User: The target is 16S rRNA (uracil(1498)-N(3))-methyltransferase from Eubacteriales, possibly a single domain of it.

Target sequence: MLTDNEFQHIMSIQKNFIDCNIKFYKIGDNISYDLISISNSNKKFKLDVDRRTRSIALNKIKIQNRLDIPLIRVDINSPPHINLDGTKTSRNNIHIYKEGYDLKWAMNLEGFHSIYFKNTNIFNNLFIDFCKYCNIDISKLNNFQGVI

Starting antibody Fv, numbered sequentially along each chain: VH: EVQLVESGPALVKPTQTLTLTCSFSGFSLSELFSMISWIRQPPGKALEWLALIIILGSTDYITYSSSLKTRLTISKDTSKSQVVLTMTNMDPVDTATYYCARLTFYFGTESVAIDLWGRGTLVTVSS VL: QPVLTQPPSASGTPGQRVTISCSGSSSILGRYAVSWYQQVPGTAPKLLIYGNNKRPSGVPDRFSGSKSATSASLAISGLQSEDEADYYCAAFVYSGRARVVFGGGTKLTVL

Modelled complex:
């Protein structure tokens, strides 16, 4: 369980891929990548990418950064989320950890978060934007530059 | 005690470059949604927005007033908890009180407002 | 041609209700929330209203805000002499480049 201050600190920590030879999953697949922050007591993180779908045409994407608990999740072309106050998001939304609420609060990507996330239906753009948002360094990935 | 403190010269000559520093106490620039702006106010006149920096992990999002963008640079100094504004080619019309300001994102309203202002620093541009 | 337009002045007597308007296009006021700032002469501005109608802690409930698609209003009820100040509306706009847009300010005089 994180306090809001602990969450803010954890999000500020630079996270690096343990294995810089990553595979980019196709539609229908999922993977978790192992991350580490050496400068912060070798704290370990995961980056989850889930492209599983009942229809390839949906272009459904879920991308998440977590410890043992989730920190940030972005959902693309997914069912709208209903918040605790009854408000309903679009099909493109962001969940942010909040003390006492876990990931139960979500906002539209099209609102304020459009500053951070551009062209989210293009997987490589979403991946880059999400990593920047979560302070995940992608500059050392060996096979990433061949995709763009 | 959360506060912003502006520092820099009180007097600048025309054509010189102004450098202003905003120092923070009671909070950190490393937080998600950390947003700092510079705003000025000529004596007896309205507030004028100058520049914005939003801290975005390993990169920053930076914007400037369109009329002044060729003269403005905003940067951060992570080691000192500071944000710095540089304004080139100063002119007497740039005489103003310069404010450092913190913007906050309010989750409940999904809106942004300035929740903290520095005291301001008067910069006079004269020969 | 300011993006947000305020009357340059307003006045009232103690105990009265005063409103200060802030006009703008629907592309700004219909899309983005308004905040209001009070500036007592010789001091920095301070936040009065965020999110159109929310008061931060420490702001008296005699200050209230409202917004429509082309207009926002700050209302001050039970006017007091210490309310004599300049008042600014503002919006944080992120269509295109993110920026703060200020109104021209309203000088409130308490008679």
């Amino acid at each position: 369980m994180l306090t809001d201050n602990e969450f803010q600190h954890i999000m500020s920590i630079q996270k690096n891929f343990i294995d810089c030879n990553i595979k980019f999953y196709k539609i229908g697949d999922n993977i978790s990548y192992d991350l580490i922050s050496i400068s912060n007591s070798n704290k370990k993180f995961k980056l989850d990418v889930d492209r599983r779908t009942r229809s390839i045409a949906l272009n459904k994407i879920k991308i998440q950064n977590r410890l043992d608990i989730p920190l940030i999740r972005v959902d693309i072309n997914s069912p709208p989320h209903i918040n605790l106050d009854g408000t309903k998001t679009s099909r493109n939304n962001i969940h942010i950890y909040k003390e006492g609420y876990d990931l139960k609060w979500a906002m539209n990507l099209e609102g304020f978060h459009s500053i951070y996330f551009k062209n989210t239906n293009i997987f490589n753009n979403l991946f880059i934007d999400f990593c920047k948002y979560c302070n995940i360094d992608i500059s050392k990935l060996n096979n990433f530059q061949g995709v763009i | 005690e959360v506060q912003l403190v502006e520092s820099g010269p009180a007097l600048v000559k025309p054509t010189q470059t102004l450098t202003l520093t905003c120092s923070f106490s009671g909070f950190s620039l490393s937080e998600l949604f950390s947003m700092i702006s510079w705003i000025r106010q000529p004596p007896g006149k309205a507030l004028e927005w100058l520049a914005l920096i939003i801290i975005l992990g390993s990169t920053d999002y930076i914007t400037y007033s369109s009329s002044l963008k060729t003269r403005l640079t905003i940067s951060k100094d992570t080691s000192k908890s500071q944000v710095v504004l540089t304004m080139t080619n100063m002119d007497p019309v740039d005489t103003a009180t310069y404010y450092c300001a913190r913007l906050t994102f309010y989750f409940g309203t999904e809106s942004v407002a300035i929740d903290l202002w520095g005291r301001g620093t008067l910069v006079t541009v004269s020969s | 041609q300011p993006v947000l337009t305020q009357p340059p002045s307003a006045s009232g007597t103690p105990g009265q209700r005063v409103t200060i308007s802030c006009s703008g296009s629907s592309s700004i006021l219909g899309r983005y929330a308004v905040s209001w700032y009070q500036q007592v002469p010789g001091t920095a501005p301070k936040l009065l209203i965020y999110g159109n109608n929310k008061r931060p802690s420490g702001v008296p409930d005699r200050f209230s805000g409202s917004k429509s698609a082309t207009s926002a209003s700050l209302a001050i009820s039970g006017l007091q002499s210490e309310d004599e100040a300049d008042y600014y509306c503002a919006a944080f706009v992120y269509s295109g480049r993110a920026r703060v847009v200020f109104g021209g300010g309203t000088k409130l005089t308490v008679l």

Advisor: All structures and binding outcomes here come from computation, not from experiment.

User: What do heavy p.Phe33Tyr and light p.Phe92Tyr do together?

Advisor: Computed binding goes down sharply, so the start remains the working design. Heavy Phe33 in CDR-H1 lies against target Ile96, Phe112, His113 and Tyr116, and light Phe92 in CDR-L3 against target Phe112 and Ile115. The added hydroxyls may be costly to bury, but the new pose is too uncertain to interpret.

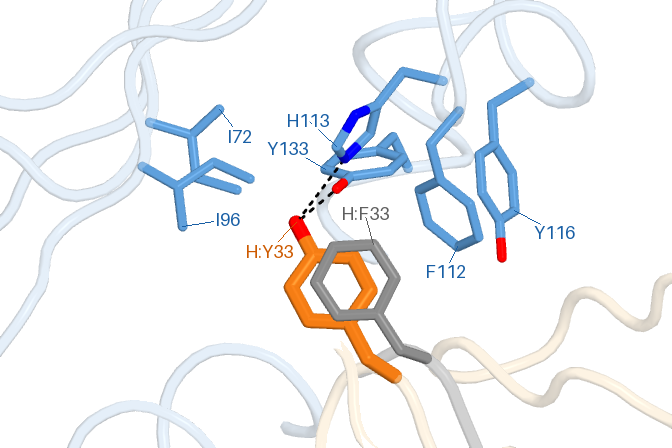
Heavy p.Phe33Tyr, old side chain gray and new orange, with target residues including Ile96, Phe112, His113 and Tyr116 in blue. In every panel, a dashed line is a polar contact in that particular model; the description keeps to bonds found in a majority of the models.

User: How about heavy p.Leu32Gln with heavy p.Glu110Leu?

Advisor: The pair scores about level and is not kept. In CDR-H1, Leu32 touches target Tyr133 and makes a backbone hydrogen bond to target Gln8; glutamine meets target Asn135 instead. Position 110 in CDR-H3 stays against target Met107. The binder shifts, losing some contact with target Phe112 while its CDR-H3 reaches target Phe7 and Gln8, so gains may offset losses.

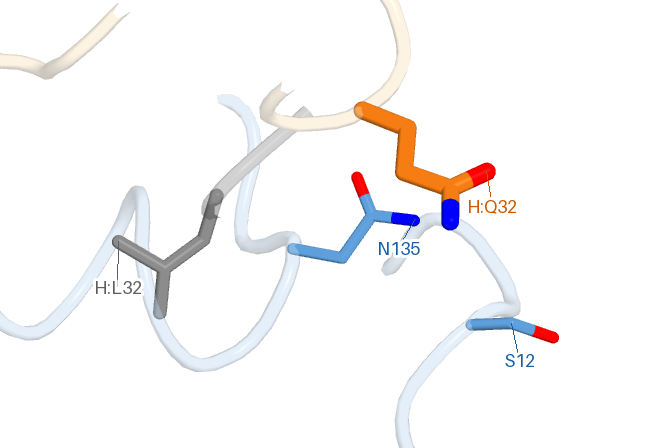
Heavy p.Leu32Gln near target Ser12 and Asn135, with the old binder overlaid on the new pose.

User: And light p.Tyr94Leu?

Advisor: It scores below the working design and is dropped. This CDR-L3 tyrosine covers target Gly111, Phe112 and Ile115 and hydrogen-bonds to the Phe112 backbone. Leucine retains only Ile115, suggesting that hydrophobicity alone cannot replace the ring and hydroxyl.

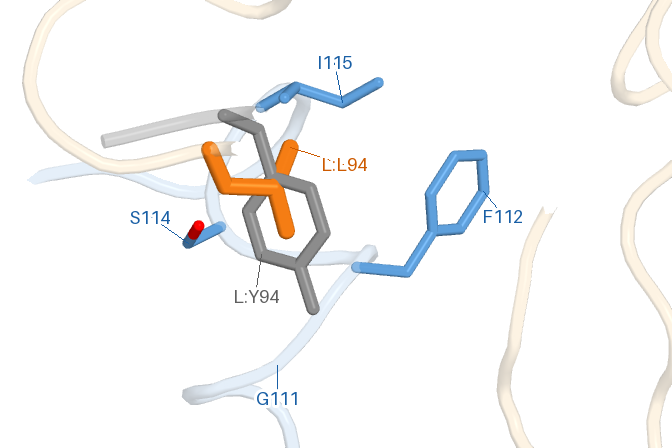
Light p.Tyr94Leu beside target Gly111, Phe112, Ser114 and Ile115.

User: What happens with heavy p.Phe33Asn?

Advisor: Computed binding goes down, and phenylalanine stays. Asparagine keeps target Tyr116 but gives up Ile96, Phe112 and His113. A short polar amide probably fills this largely hydrophobic patch poorly.

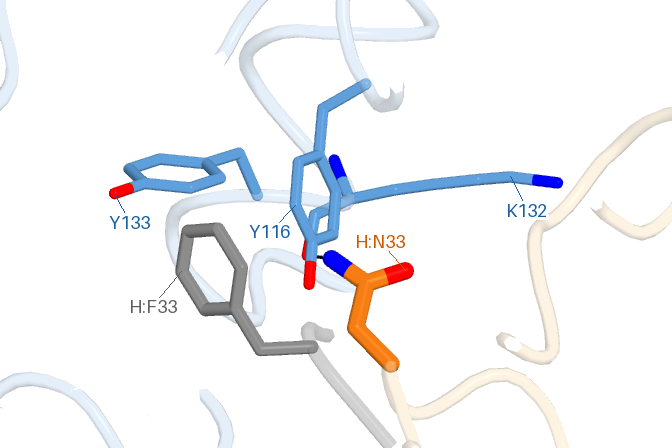
Heavy p.Phe33Asn near target Tyr116, Lys132 and Tyr133, with the old binder superposed on the new pose.

User: What about light p.Phe92Trp?

Advisor: This design scores far below the working design and is set aside. Tryptophan still meets target Phe112 but loses target Ile115, as do heavy Ile54 and light Tyr94. The larger ring may disturb a closely fitted cluster.

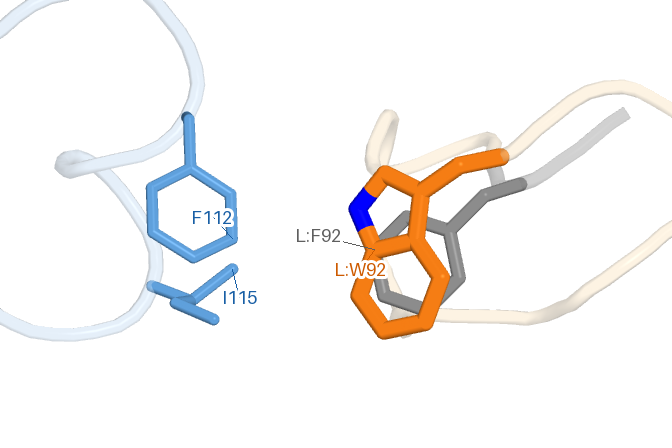
Light p.Phe92Trp with target Phe112 and Ile115.

User: How does heavy p.Ser30Gly fare?

Advisor: Computed binding goes up, making this the working design. Serine and glycine at this CDR-H1 position both just graze target Gln8 and Ser12, so contacts don't explain the gain. Glycine may let the loop bend more comfortably.

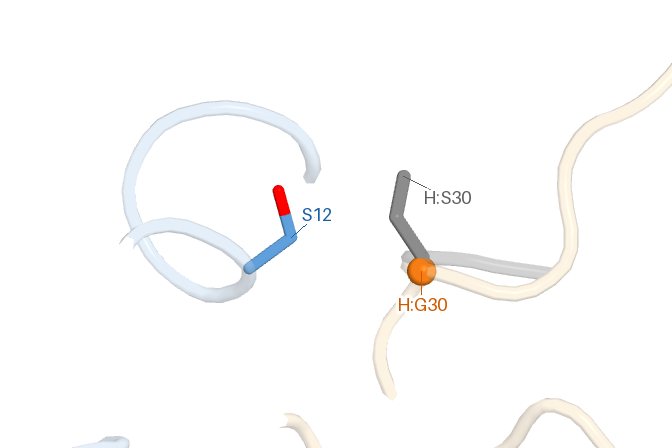
Heavy p.Ser30Gly near target Ser12.

User: What follows from heavy p.Leu56Ala plus heavy p.Glu110Leu?

Advisor: They score below the working design, and neither is kept. Leu56 in CDR-H2 rests against target Tyr116, Lys132 and Tyr133, whereas alanine only brushes Ile115 and Tyr116. Heavy Leu110 still meets target Met107. The pose moves, with heavy Ser58 gaining a hydrogen bond to target Asp129 and heavy Leu32 losing its bond to target Gln8. Lost hydrophobic bulk is a plausible cause, though neither change is isolated.

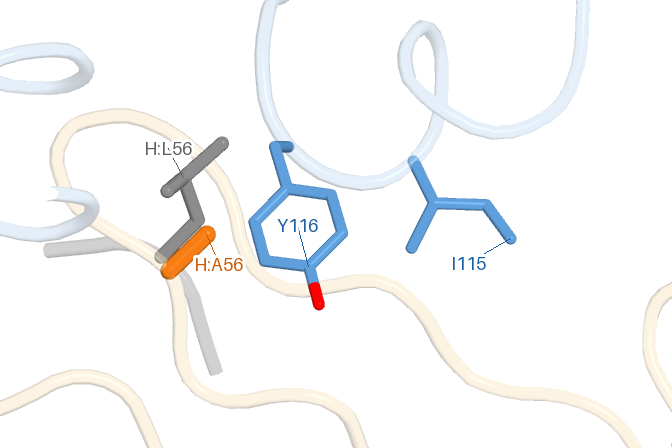
Heavy p.Leu56Ala near target Ile115 and Tyr116, with the old binder overlaid on the new pose.

User: And heavy p.Gly30Ile?

Advisor: Computed binding goes down, so glycine stays. Isoleucine loses the faint contact with target Gln8 and Ser12 and finds no lasting partner. Heavy Leu32 and Tyr61 actually gain contacts, so the cost may lie in how a branched residue constrains the loop.

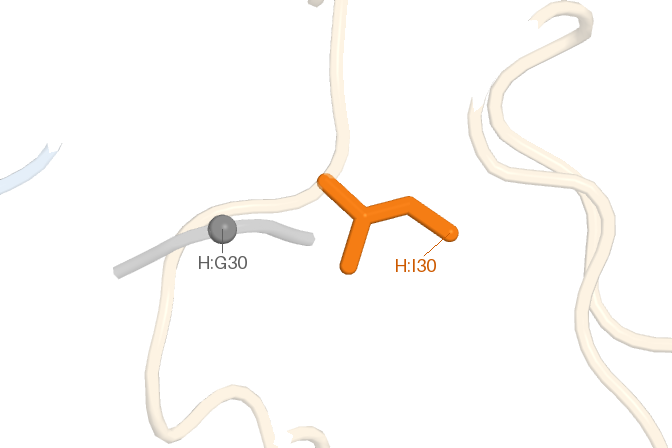
Heavy p.Gly30Ile, with the old binder superposed on the new pose and no target residue close enough to draw.

User: What about heavy p.Gly30Tyr with light p.Tyr94Phe?

Advisor: Computed binding goes down steeply, and both are discarded. Heavy Tyr30 settles against target Ser12. Light Phe94 preserves the ring contacts but lacks the hydrogen bond to the target Phe112 backbone, and heavy Ile54 leaves target Ile115 and Tyr116. The missing hydroxyl, the bulk at heavy 30, or both could be responsible.

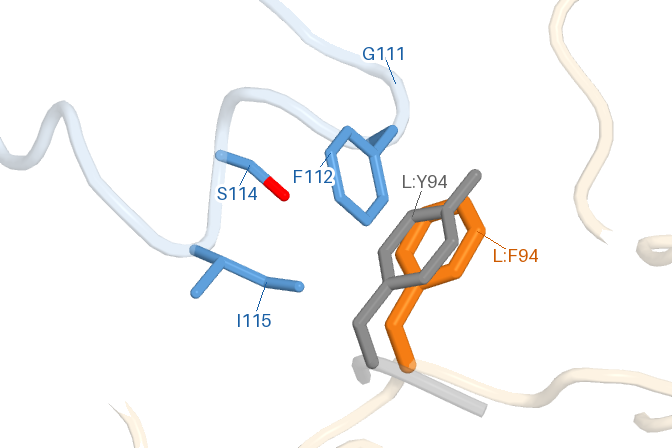
Light p.Tyr94Phe beside target Gly111, Phe112, Ser114 and Ile115.

User: How do heavy p.Glu31Asp and light p.Ala98Val do?

Advisor: They score far below the working design, which stands. The shorter acid in CDR-H1 still touches target Gln8, and the larger valine in CDR-L3 still touches target Ile115. Heavy Tyr61 loses target Tyr116 while heavy Leu32 gains target Met11, which hardly explains so large a drop.

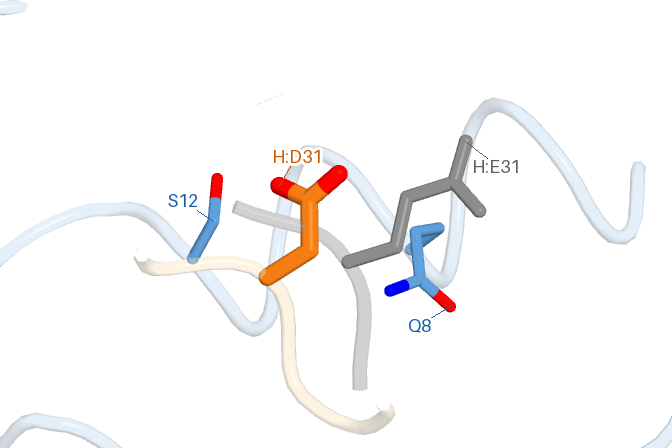
Heavy p.Glu31Asp with target Gln8 and Ser12.

User: And heavy p.Leu32Asn with heavy p.Glu110Ile?

Advisor: Computed binding goes down a long way, so neither carries forward. Asparagine loses target Tyr133 and the backbone bond to target Gln8, merely skimming target Ser12. Isoleucine keeps target Met107. As the pose shifts, heavy Glu31 and Phe33 also shed contacts. CDR-H1 seems to loosen, but polarity alone is a doubtful explanation, since the design with heavy Gln32 scores level.

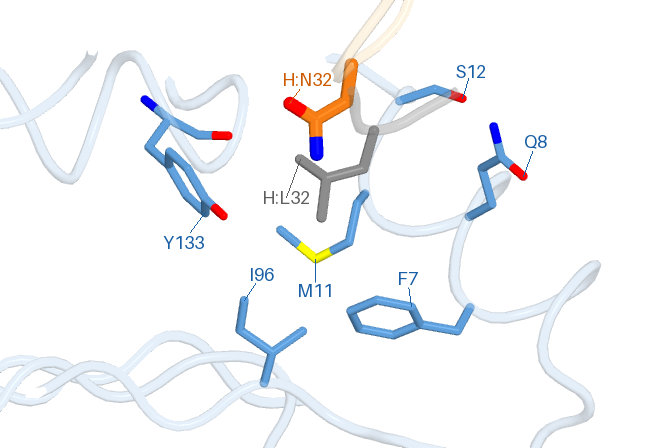
Heavy p.Leu32Asn amid target residues including Phe7, Gln8, Met11, Ser12 and Tyr133.

User: What do heavy p.Thr104Tyr and heavy p.Gly108Leu do?

Advisor: Together they score above the working design and replace it. Both sit in CDR-H3, where neither original residue consistently touches the target. Tyr104 doesn't either, but Leu108 reaches target Tyr101 and Trp105, aromatic surfaces that suit a hydrophobic side chain. Heavy Phe107 also gains target Trp105, and heavy Glu110 gains a hydrogen bond to the target Phe112 backbone. The wider interface probably helps, although the tyrosine could contribute by shaping the loop.

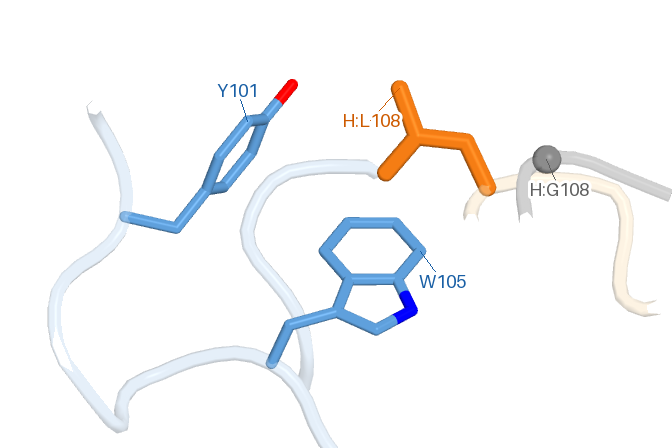
Heavy p.Gly108Leu with target Tyr101 and Trp105.

User: What about light p.Phe92Val with light p.Tyr94Arg?

Advisor: Computed binding goes down markedly, and the working design is unchanged. Valine falls out of contact with target Phe112 and Ile115. Arginine keeps target Ile115 but loses Gly111, Phe112 and the hydrogen bond. Removing both rings likely leaves this hydrophobic patch poorly covered.

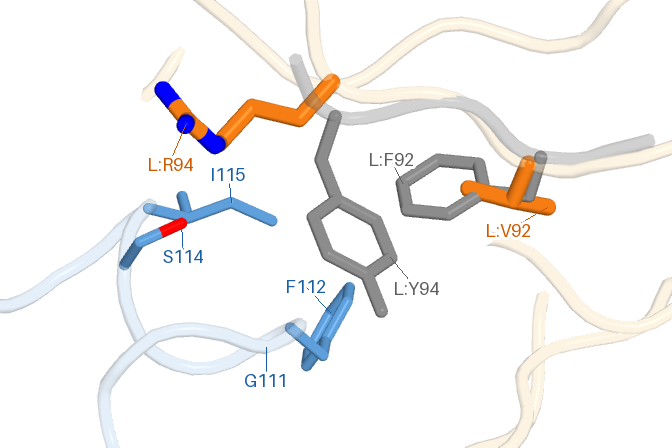
Light p.Phe92Val and p.Tyr94Arg beside target Gly111, Phe112, Ser114 and Ile115.

User: And heavy p.Val112Gly with light p.Tyr94Lys?

Advisor: This pair scores far below the working design and is dropped. Glycine removes the CDR-H3 valine's contact with target Phe112. Lysine touches target Phe112 and Ile115, exchanging the backbone hydrogen bond for one to target Ser114. The binder shifts, and heavy Glu31 and Leu32 lose target Gln8. The new bond apparently cannot make up for these losses.

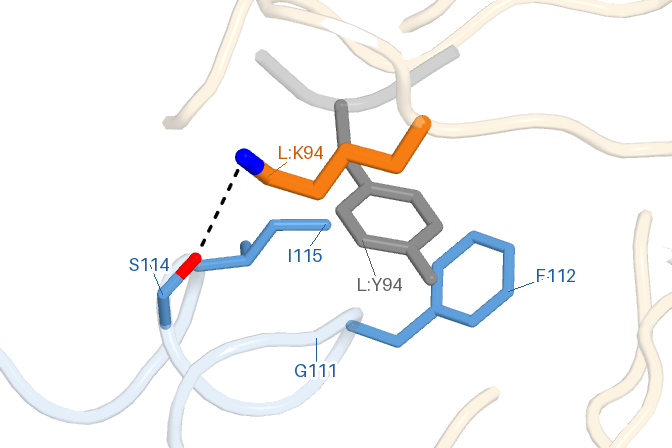
Light p.Tyr94Lys near target Gly111, Phe112, Ser114 and Ile115.

User: Which design is best overall?

Advisor: The one carrying heavy p.Ser30Gly, p.Thr104Tyr and p.Gly108Leu, with the light chain unchanged. Its computed binding is far above the start's, and its interface is confidently predicted.

Its sequence: VH: EVQLVESGPALVKPTQTLTLTCSFSGFSLGELFSMISWIRQPPGKALEWLALIIILGSTDYITYSSSLKTRLTISKDTSKSQVVLTMTNMDPVDTATYYCARLYFYFLTESVAIDLWGRGTLVTVSS VL: QPVLTQPPSASGTPGQRVTISCSGSSSILGRYAVSWYQQVPGTAPKLLIYGNNKRPSGVPDRFSGSKSATSASLAISGLQSEDEADYYCAAFVYSGRARVVFGGGTKLTVL

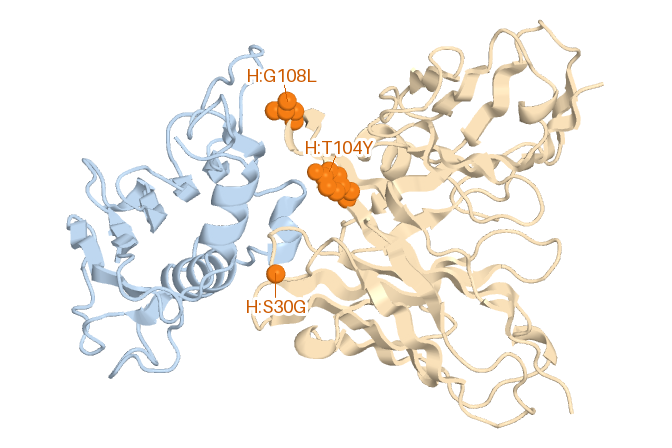
The final complex, target pale blue and binder pale orange, with side chains that differ from the start as orange spheres.

User: What does this target want from a binder?

Advisor: The predictions favor close hydrophobic cover of target Phe112 and Ile115. Phenylalanine suits heavy 33 and light 92, and tyrosine at light 94 supplies both a ring and a hydrogen bond to the target backbone. Heavy Val112 adds to that cover, while heavy Leu32 and Leu56 flank it around target Tyr133.

They also favor glycine at heavy 30 and a CDR-H3 that extends from target Met107 to Tyr101 and Trp105, as seen with heavy Tyr104 and Leu108 together.

On the same predictions, avoid asparagine at heavy 33, tryptophan at light 92, replacing light Tyr94, and bulk at heavy 30. Changes at heavy 31, 32, 56, 110 and 112 and light 98 appear only in pairs, so their individual effects remain uncertain.